# Shaping a minibinder against RatA, swap by swap

The target is RatA, a ribosome association toxin from Alphaproteobacteria, or possibly one domain of it.

Target sequence: MPKSHQKKNLAYNAVDLFDIVIDIEKYSDFIPWCSKSKIISKKRNKIIADLVISYKFINETFRSYVDYDKKKLSIYINYTEGPLKSLITSWKFNKITNKKTEVIFDIEIKFKFWVFNNLLKKFFSQIEKKMINAFEKRAKEILSKNS

The binder is a minibinder of 67 residues, with three helices.

Starting design: MEELLERVFEALAERIRRKATSREENREARRALAFIMFDFSLVSRIFGEDFDDDDVRDILDDLDDDN

Co-folded model of the target and the binder:
Amino acid sequence: MPKSHQKKNLAYNAVDLFDIVIDIEKYSDFIPWCSKSKIISKKRNKIIADLVISYKFINETFRSYVDYDKKKLSIYINYTEGPLKSLITSWKFNKITNKKTEVIFDIEIKFKFWVFNNLLKKFFSQIEKKMINAFEKRAKEILSKNS
Amino acid sequence: MEELLERVFEALAERIRRKATSREENREARRALAFIMFDFSLVSRIFGEDFDDDDVRDILDDLDDDN
Repeated sequence: MPKSHQKKNLAYNAVDLFDIVIDIEKYSDFIPWCSKSKIISKKRNKIIADLVISYKFINETFRSYVDYDKKKLSIYINYTEGPLKSLITSWKFNKITNKKTEVIFDIEIKFKFWVFNNLLKKFFSQIEKKMINAFEKRAKEILSKNS
Repeated sequence: MEELLERVFEALAERIRRKATSREENREARRALAFIMFDFSLVSRIFGEDFDDDDVRDILDDLDDDN
């Protein structure tokens, strides 16, 4: 089952990064193929929002069930509505300094049908390798400049 | 980068269209692909990650090997 766990240090304030991710209404302004992003309900620490992803024959609406904690700077988003068995992301923003944050991003996709399992597993594996390699490459570049 | 990622997603979309044998299978694949497109776009905006021509070539080669 595809799972991804990414951890990266970004040169930005933790609250500012949290605010970008939680501002779901703005997603259609800057995310390619996201044609609509609309808040349906917003109560306390819970948001329900609809996102539409459109590209060629793809036209899919995702209802996002968001549970966030502004004190811990964490966001948990469940997109699971069939036929997928699970479609979940989570974010955590750990302050290092006022201008440096450790960002933790987790994604889980569980399929109901096996027909596309190998195709999407191969694709997902390539993407995970790139994310890990890019993080290691960027950290190495930073450390070599400091010497 | 958007143009390079679109080449990958188009190749995936074509493979999905050919393989799906039921409405449910087609919907699952479309939802998974749409989510991946959304997720990588959001992550690349936040993390500043980038694909290059070699990355796209590797992915397309893997798709071709999946006959």

The site on RatA is a broad surface built from helices, strands and loops. It includes aromatic residues such as Trp33, Trp91, Phe116 and Phe123, along with charged ones such as Lys8, Glu60 and Lys130.

Every structure and binding outcome here comes from a computer model, and none has been measured. In each round, a script makes one or more swaps in the parent, the best binder so far, and the result is compared with that parent.

## 1. What does Arg45→Lys do?

Prediction: the effect is neutral, and the parent stays. Arg45, in the binder's second helix, rests on target Phe30 and hydrogen-bonds to its backbone. Lysine keeps the charge and the packing, loses the bond and reaches target Pro32. The bond appears dispensable.

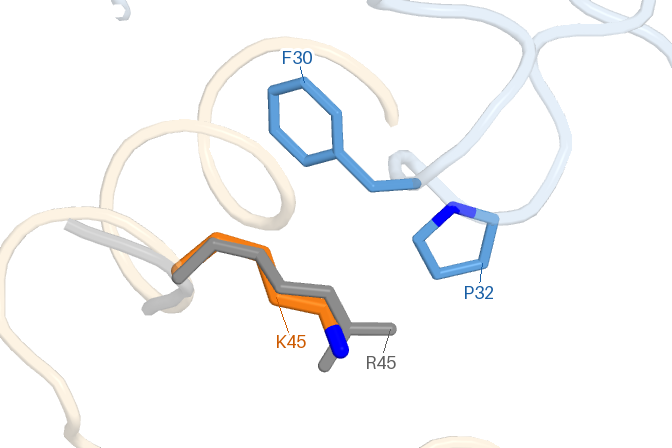
Arg45→Lys beside target Phe30 and Pro32, with the old side chain in gray, the new one in orange and target residues in blue. Dashes in these pictures mark polar contacts in a single prediction; some don't hold up in repeat predictions, and the text doesn't count them.

## 2. How does Phe40→Val + Arg45→Ile fare?

Prediction: the effect is positive, and this becomes the parent. In the second helix, Phe40 lies against target Phe123 and Ile127, whereas the smaller valine only grazes Phe123. Ile45 gives up arginine's hydrogen bond but touches both Phe30 and Ile31 on the target. A nonpolar side chain may suit that greasy patch, though neither swap is tested alone.

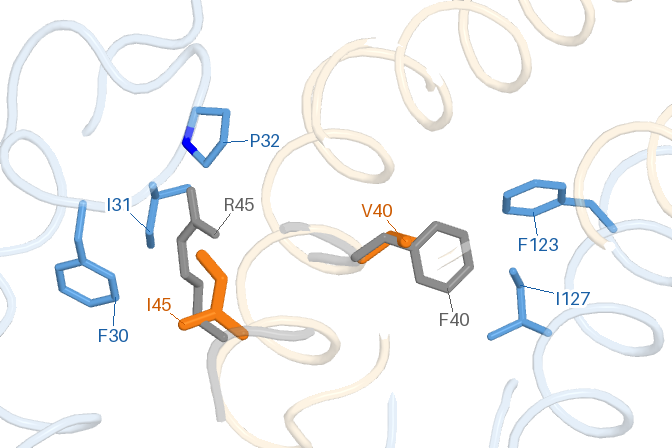
Phe40→Val + Arg45→Ile, with target Phe30, Ile31, Pro32, Phe123 and Ile127.

## 3. What happens with Phe51→His?

Prediction: negative, so the swap is dropped. Phe51, in the loop after the binder's second helix, leans on target Ile127 and Lys130. With histidine, the model cannot place the binder confidently. A more polar ring is plausibly a poorer partner for isoleucine and for lysine's carbon chain.

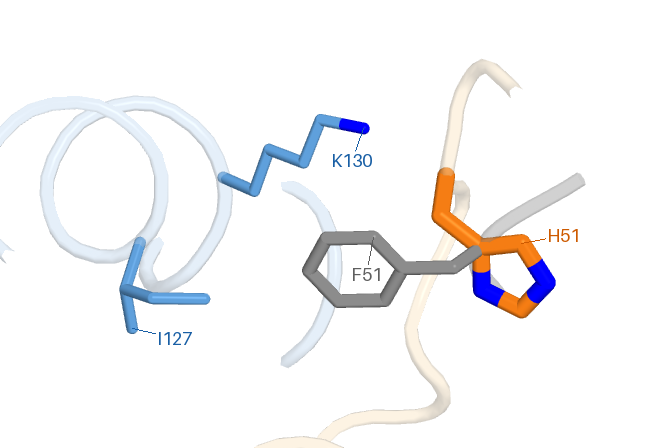
Phe51→His near target Ile127 and Lys130.

## 4. Does Ile16→Leu matter?

Prediction: it has a positive effect and is carried forward. From the first helix, Ile16 touches only Phe116 on the target. Leucine keeps that contact and adds target Leu119 and Leu120. The two side chains are the same size, but leucine branches farther from the backbone, which probably helps it reach this hydrophobic cluster.

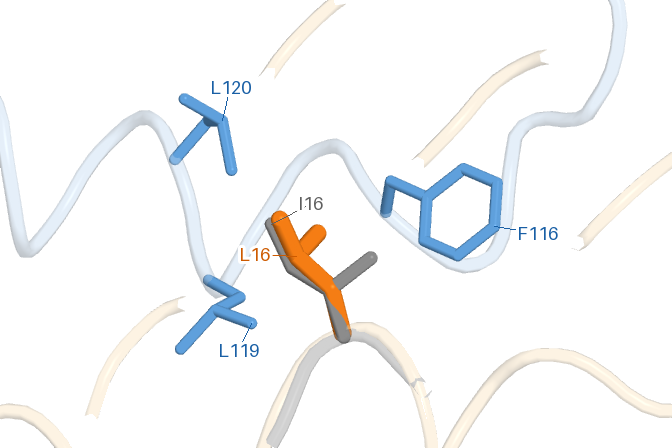
Ile16→Leu with target Phe116, Leu119 and Leu120.

## 5. What comes of Glu6→Leu?

Prediction: essentially no change, and the parent stands. Glu6, in the first helix, already lies against target Trp33 and Tyr55, and leucine meets the same rings. Glutamate's carbon chain may supply all the packing this spot rewards.

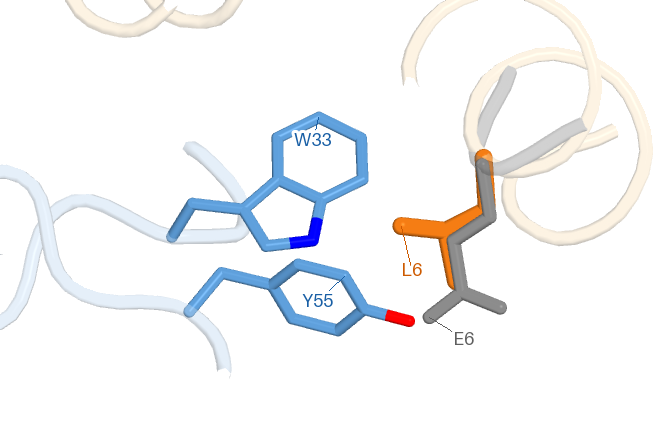
Glu6→Leu beside target Trp33 and Tyr55.

## 6. How does Glu24→Gln + Glu49→Pro turn out?

Prediction: the effect is strongly negative, and both swaps are discarded. Position 24, early in the second helix, touches target Phe113 either way. In the loop after that helix, Glu49 forms salt bridges with target Lys8 and Lys130 and contacts Met131 and Ala134, while proline holds no lasting contact. The binder's Ile36 also loses target Ile109 and Leu120. Proline's rigid backbone may distort the loop, but the swaps are not separated.

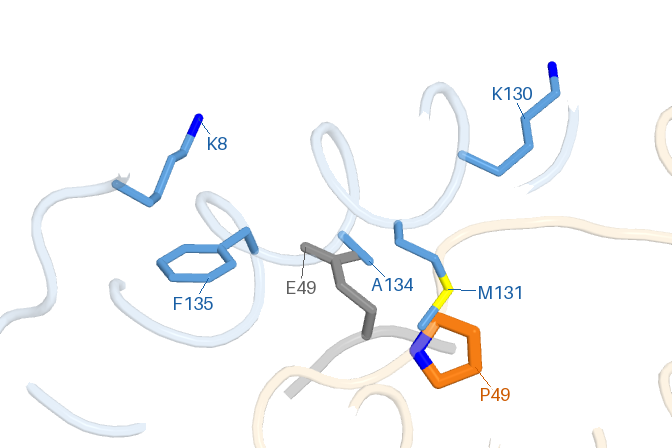
Glu49→Pro with target Lys8, Lys130, Met131, Ala134 and Phe135.

## 7. What about Phe35→Leu + Asp39→Asn + Ser41→Thr + Asp62→Glu?

Prediction: together they have a positive effect, giving a new parent. In the second helix, Leu35 keeps target Phe62, Tyr79 and Leu87 but lets go of Thr89, Ile107 and Ile109. Asp39 rests on target Ile107, while uncharged Asn39 only brushes it and its neighbours.

Ser41 hardly reaches the target, but Thr41 settles against Ile31 and Trp33 and hydrogen-bonds to the tryptophan. In the third helix, the longer Glu62 adds target Lys122 to its contact with Gln126. Better packing or one less charge near nonpolar residues could explain the gain, but no single swap can take the credit.

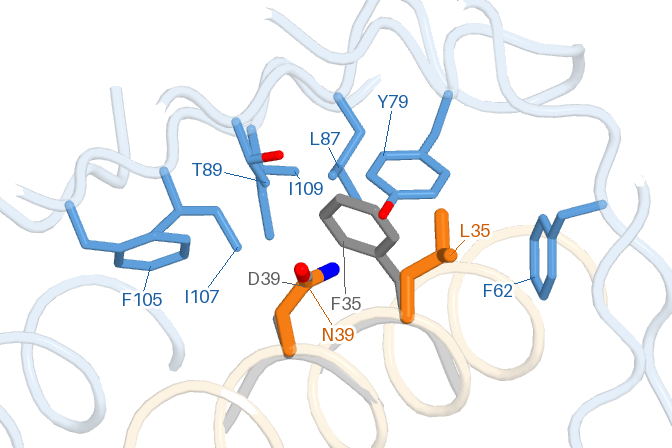
Phe35→Leu + Asp39→Asn, with target Phe62, Tyr79, Leu87, Thr89, Phe105, Ile107 and Ile109.

## 8. Where does Glu25→Asn + Ile36→Tyr lead?

Prediction: to a large negative effect, so the parent is kept. Both positions are in the second helix. Asn25 retains target Phe113 but loses Phe116. Tyr36 meets the same target residues as isoleucine (Ile109, Leu120, Phe123 and Phe124) and adds a hydrogen bond to Leu120's backbone.

Nearby, the binder's Arg15, Lys19 and Glu24 each lose a contact. The bulky ring may crowd its pocket and shift the binder, though Asn25 could share the blame.

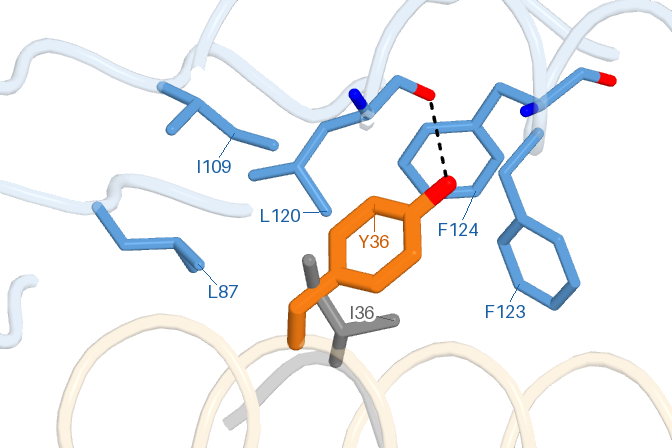
Ile36→Tyr among target Leu87, Ile109, Leu120, Phe123 and Phe124.

## 9. What does Phe47→Tyr change?

Prediction: the effect is about nil, and the parent remains. At the end of the second helix, Phe47 sits against target Gln6, Lys7, Lys8, Val103 and Met131. Tyrosine keeps all but Lys7 and hydrogen-bonds to the backbones of Gln6 and Val103. The contacts do not explain why those bonds bring no clear gain here.

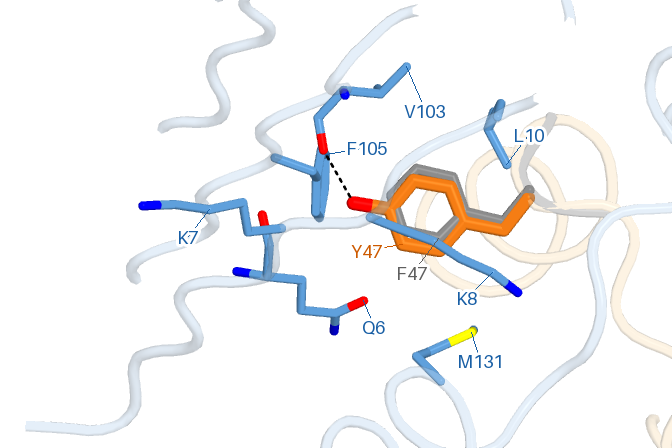
Phe47→Tyr with target Gln6, Lys7, Lys8, Leu10, Val103, Phe105 and Met131.

## 10. How does Glu49→Val fare?

Prediction: positive, and the swap joins the parent. This loop position gives up its salt bridges to target Lys8 and Lys130, keeps Met131 and picks up Ala134. Exposed salt bridges compete with water and are often worth little, so snug nonpolar contact may count for more. Proline is nonpolar too, but in round 6 it made no such contact.

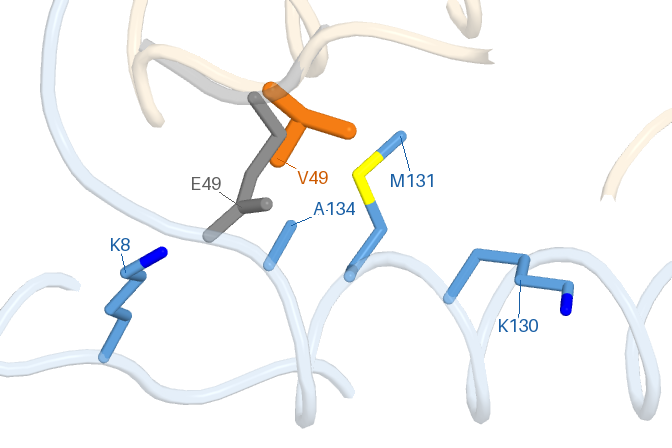
Glu49→Val near target Lys8, Lys130, Met131 and Ala134.

## 11. What follows from Phe38→Lys?

Prediction: a strongly negative effect, and the swap is rejected. Phe38, midway along the second helix, nestles among target Tyr27, Ile31, Cys34, Leu51 and Ile53. The lysine variant has no reliable bound position. It likely pays twice, losing a ring that fills the pocket and bringing a charge with no partner there.

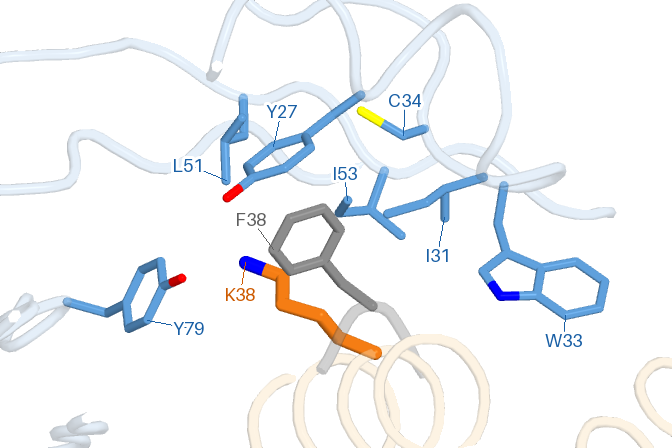
Phe38→Lys laid onto the parent's pose, with target Tyr27, Ile31, Trp33, Cys34, Leu51, Ile53 and Tyr79.

## 12. And Leu12→Ala + Glu25→Tyr + Ala34→Gln + Phe47→Ser?

Prediction: the combined effect is heavily negative, and none is kept. In the parent's first helix, Leu12 touches target Leu119 and Phe123. In the second, Glu25 meets target Phe113 and Phe116, Ala34 fits against Ile53, Glu60 and Phe62, and Phe47 lies against Gln6, Lys8, Val103 and Met131.

The model finds no convincing placement for the variant. Two hydrophobic side chains shrink while two other residues grow, so gaps, crowding or both could be responsible.

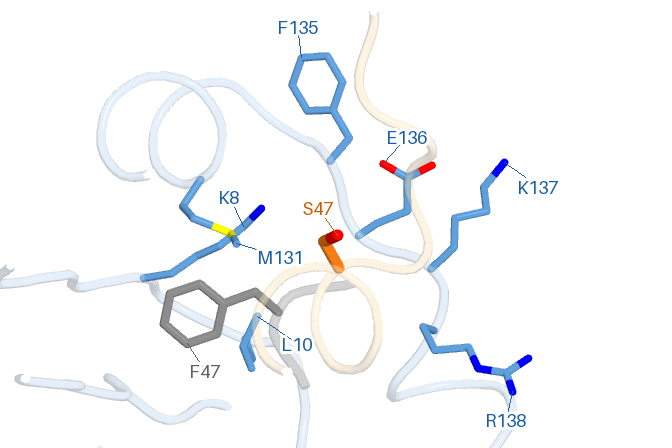
Phe47→Ser laid onto the parent's pose, with target Lys8, Leu10, Met131, Phe135, Glu136, Lys137 and Arg138.

## 13. What is the effect of Ser44→Pro?

Prediction: sharply negative, leaving the parent in place. Ser44 only skims target Met131, and proline packs against it more fully. But proline lacks the backbone hydrogen that a helix needs, and this position is inside the second helix. Farther up that helix, Arg27 and Arg31 lose hydrogen bonds to target Gly82, and Arg31 loses its salt bridge to Glu81. That pattern suggests a bent or shifted helix.

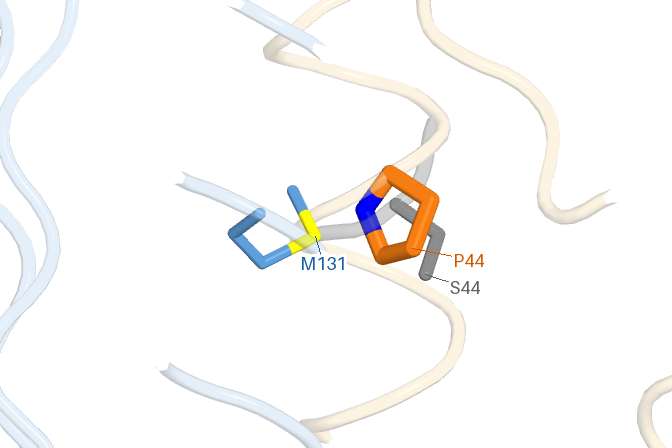
Ser44→Pro beside target Met131.

## 14. Does Arg31→Ala make a difference?

Prediction: the effect is negligible, and the parent is unchanged. From the second helix, Arg31 forms salt bridges with target Glu60 and Glu81 and hydrogen-bonds to the backbones of Thr61 and Gly82. Alanine simply touches target Phe62 and Pro83. The polar network may barely repay the cost of pinning down a flexible side chain.

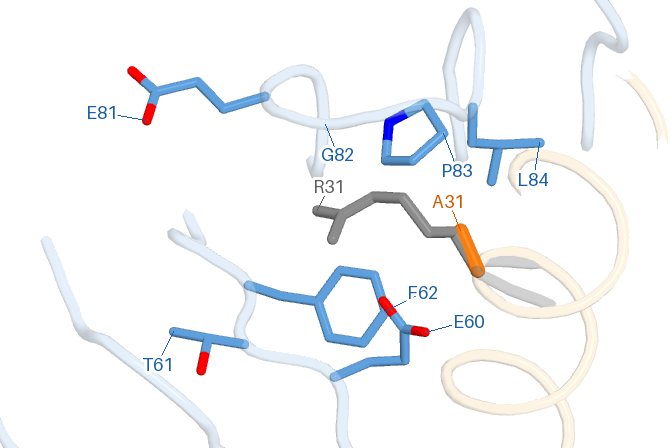
Arg31→Ala with target Glu60, Thr61, Phe62, Glu81, Gly82, Pro83 and Leu84.

## 15. How does Val43→Leu compare?

Prediction: neither positive nor negative, so valine stays. Both residues reach from the second helix to target Trp91, Phe105 and Met131. Leucine adds target Gln6, while the binder's Ile36 loses Phe124. The pocket seems to accept either size.

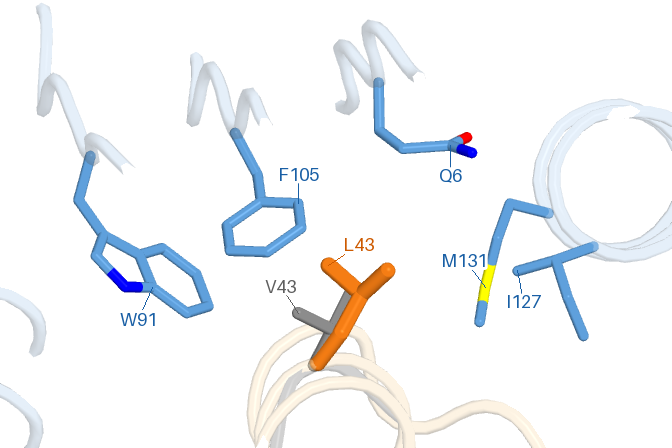
Val43→Leu among target Gln6, Trp91, Phe105, Ile127 and Met131.

## 16. What does Leu33→Met + Asn39→Glu bring?

Prediction: a negative effect, and the pair is set aside. In the second helix, Leu33 touches target Phe57 and Ile58, but methionine keeps only Ile58. Glu39 goes beyond asparagine's light contacts, pressing on target Tyr79, Thr89 and Ile107 and hydrogen-bonding to the tyrosine. Burying a charge may cost more than that bond returns, although the lost contact with Phe57 could also be the cause.

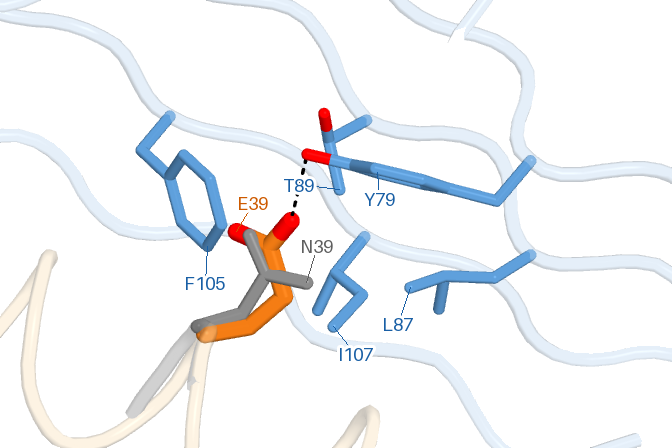
Asn39→Glu with target Tyr79, Leu87, Thr89, Phe105 and Ile107.

## 17. What happens with Phe9→Leu?

Prediction: the effect comes out negative, and phenylalanine stays. Either side chain touches target Trp33 from the first helix. With leucine, however, the binder's Glu2 and Leu5 lose Trp33, and Ala13 loses target Phe57. The larger ring probably helps seat the whole helix.

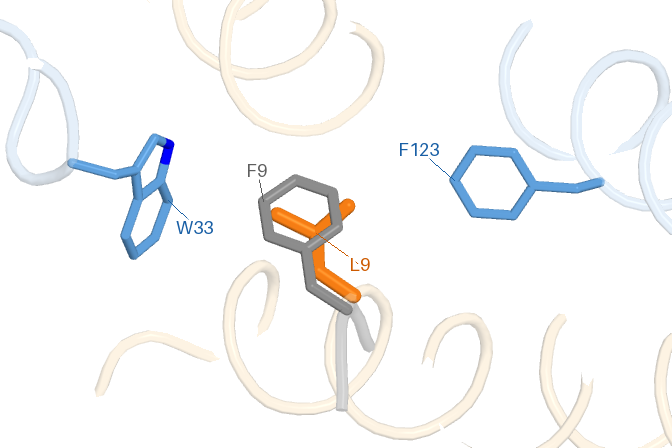
Phe9→Leu with target Trp33 and Phe123.

## 18. What does Phe47→Tyr do in the current parent?

Prediction: the effect is positive, and the swap is adopted. Tyrosine keeps phenylalanine's contacts with target Gln6, Lys8, Val103 and Met131, and again hydrogen-bonds to the backbones of Gln6 and Val103. The binder's Asp52 also gains a salt bridge with target Lys137.

The same swap was neutral in round 9, and the only sequence change since is Glu49→Val. The neighbouring valine may let the tyrosine pay off, but the contacts do not settle this.

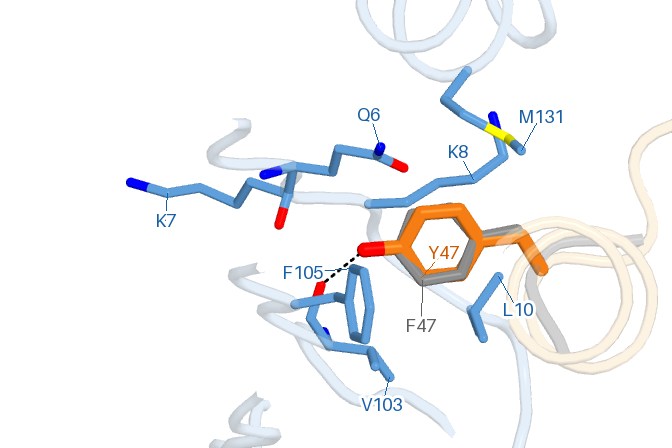
Phe47→Tyr with target Gln6, Lys7, Lys8, Leu10, Val103, Phe105 and Met131.

## 19. How does Glu28→His turn out?

Prediction: negative, so the parent holds. Glu28, early in the second helix, touches target Pro83, Leu84, Phe111, Lys112, Phe113 and Phe116, and hydrogen-bonds to the backbones of Lys112 and Phe113. Histidine still touches those last two but makes neither bond. A carboxylate is well suited to accepting hydrogen bonds from a loop's backbone, a job the ring apparently cannot take over.

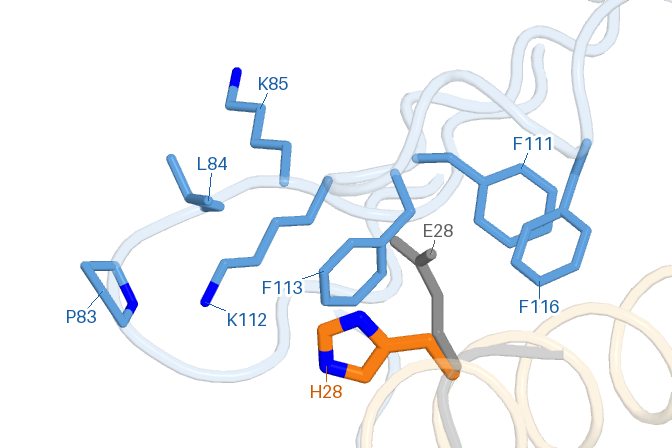
Glu28→His with target Pro83, Leu84, Lys85, Phe111, Lys112, Phe113 and Phe116.

## The resulting design

The best design overall comes from round 18. It carries Ile16→Leu + Phe35→Leu + Asp39→Asn + Phe40→Val + Ser41→Thr + Arg45→Ile + Phe47→Tyr + Glu49→Val + Asp62→Glu. Its predicted binding is far better than the starting design's, and the model is confident in its interface.

Final design: MEELLERVFEALAERLRRKATSREENREARRALALIMFNVTLVSIIYGVDFDDDDVRDILDELDDDN

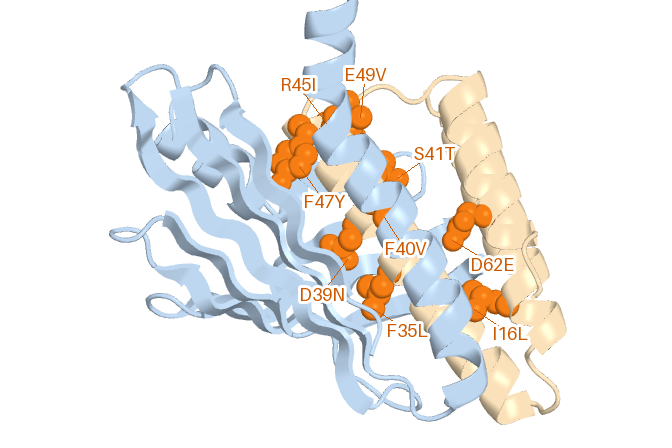
The whole final complex, with the target in pale blue, the binder in pale orange and side chains that differ from the start as orange spheres.

## What RatA wants from a binder

The predictions favor an unbroken second helix that lays well-fitted hydrophobic side chains into the site, supported by the first helix and the loop after the second. They favor phenylalanine at binder position 38 for the pocket around target Tyr27 and Ile53, at 9 beside Trp33, and at 51 against Ile127. Leucine suits position 16, facing target Phe116, Leu119 and Leu120, and valine suits 49, facing Met131 and Ala134.

The polar groups with the best support bond to the target's backbone: binder Glu28 and, with Val49 present, Tyr47. The binder's Leu35, Asn39, Val40, Thr41, Ile45 and Glu62 are favored only as members of groups. Positions 6, 31 and 43 tolerate the alternatives tried.

The predictions argue against proline at 44, lysine at 38, histidine at 28 or 51, and shrinking Phe9 to leucine. Proline at 49, tyrosine at 36, glutamate at 39 and serine at 47 are also suspect, though each comes with other swaps. Throughout, an extra hydrogen bond or salt bridge is no guarantee of better predicted binding, and the fit of the surrounding residues appears to matter more.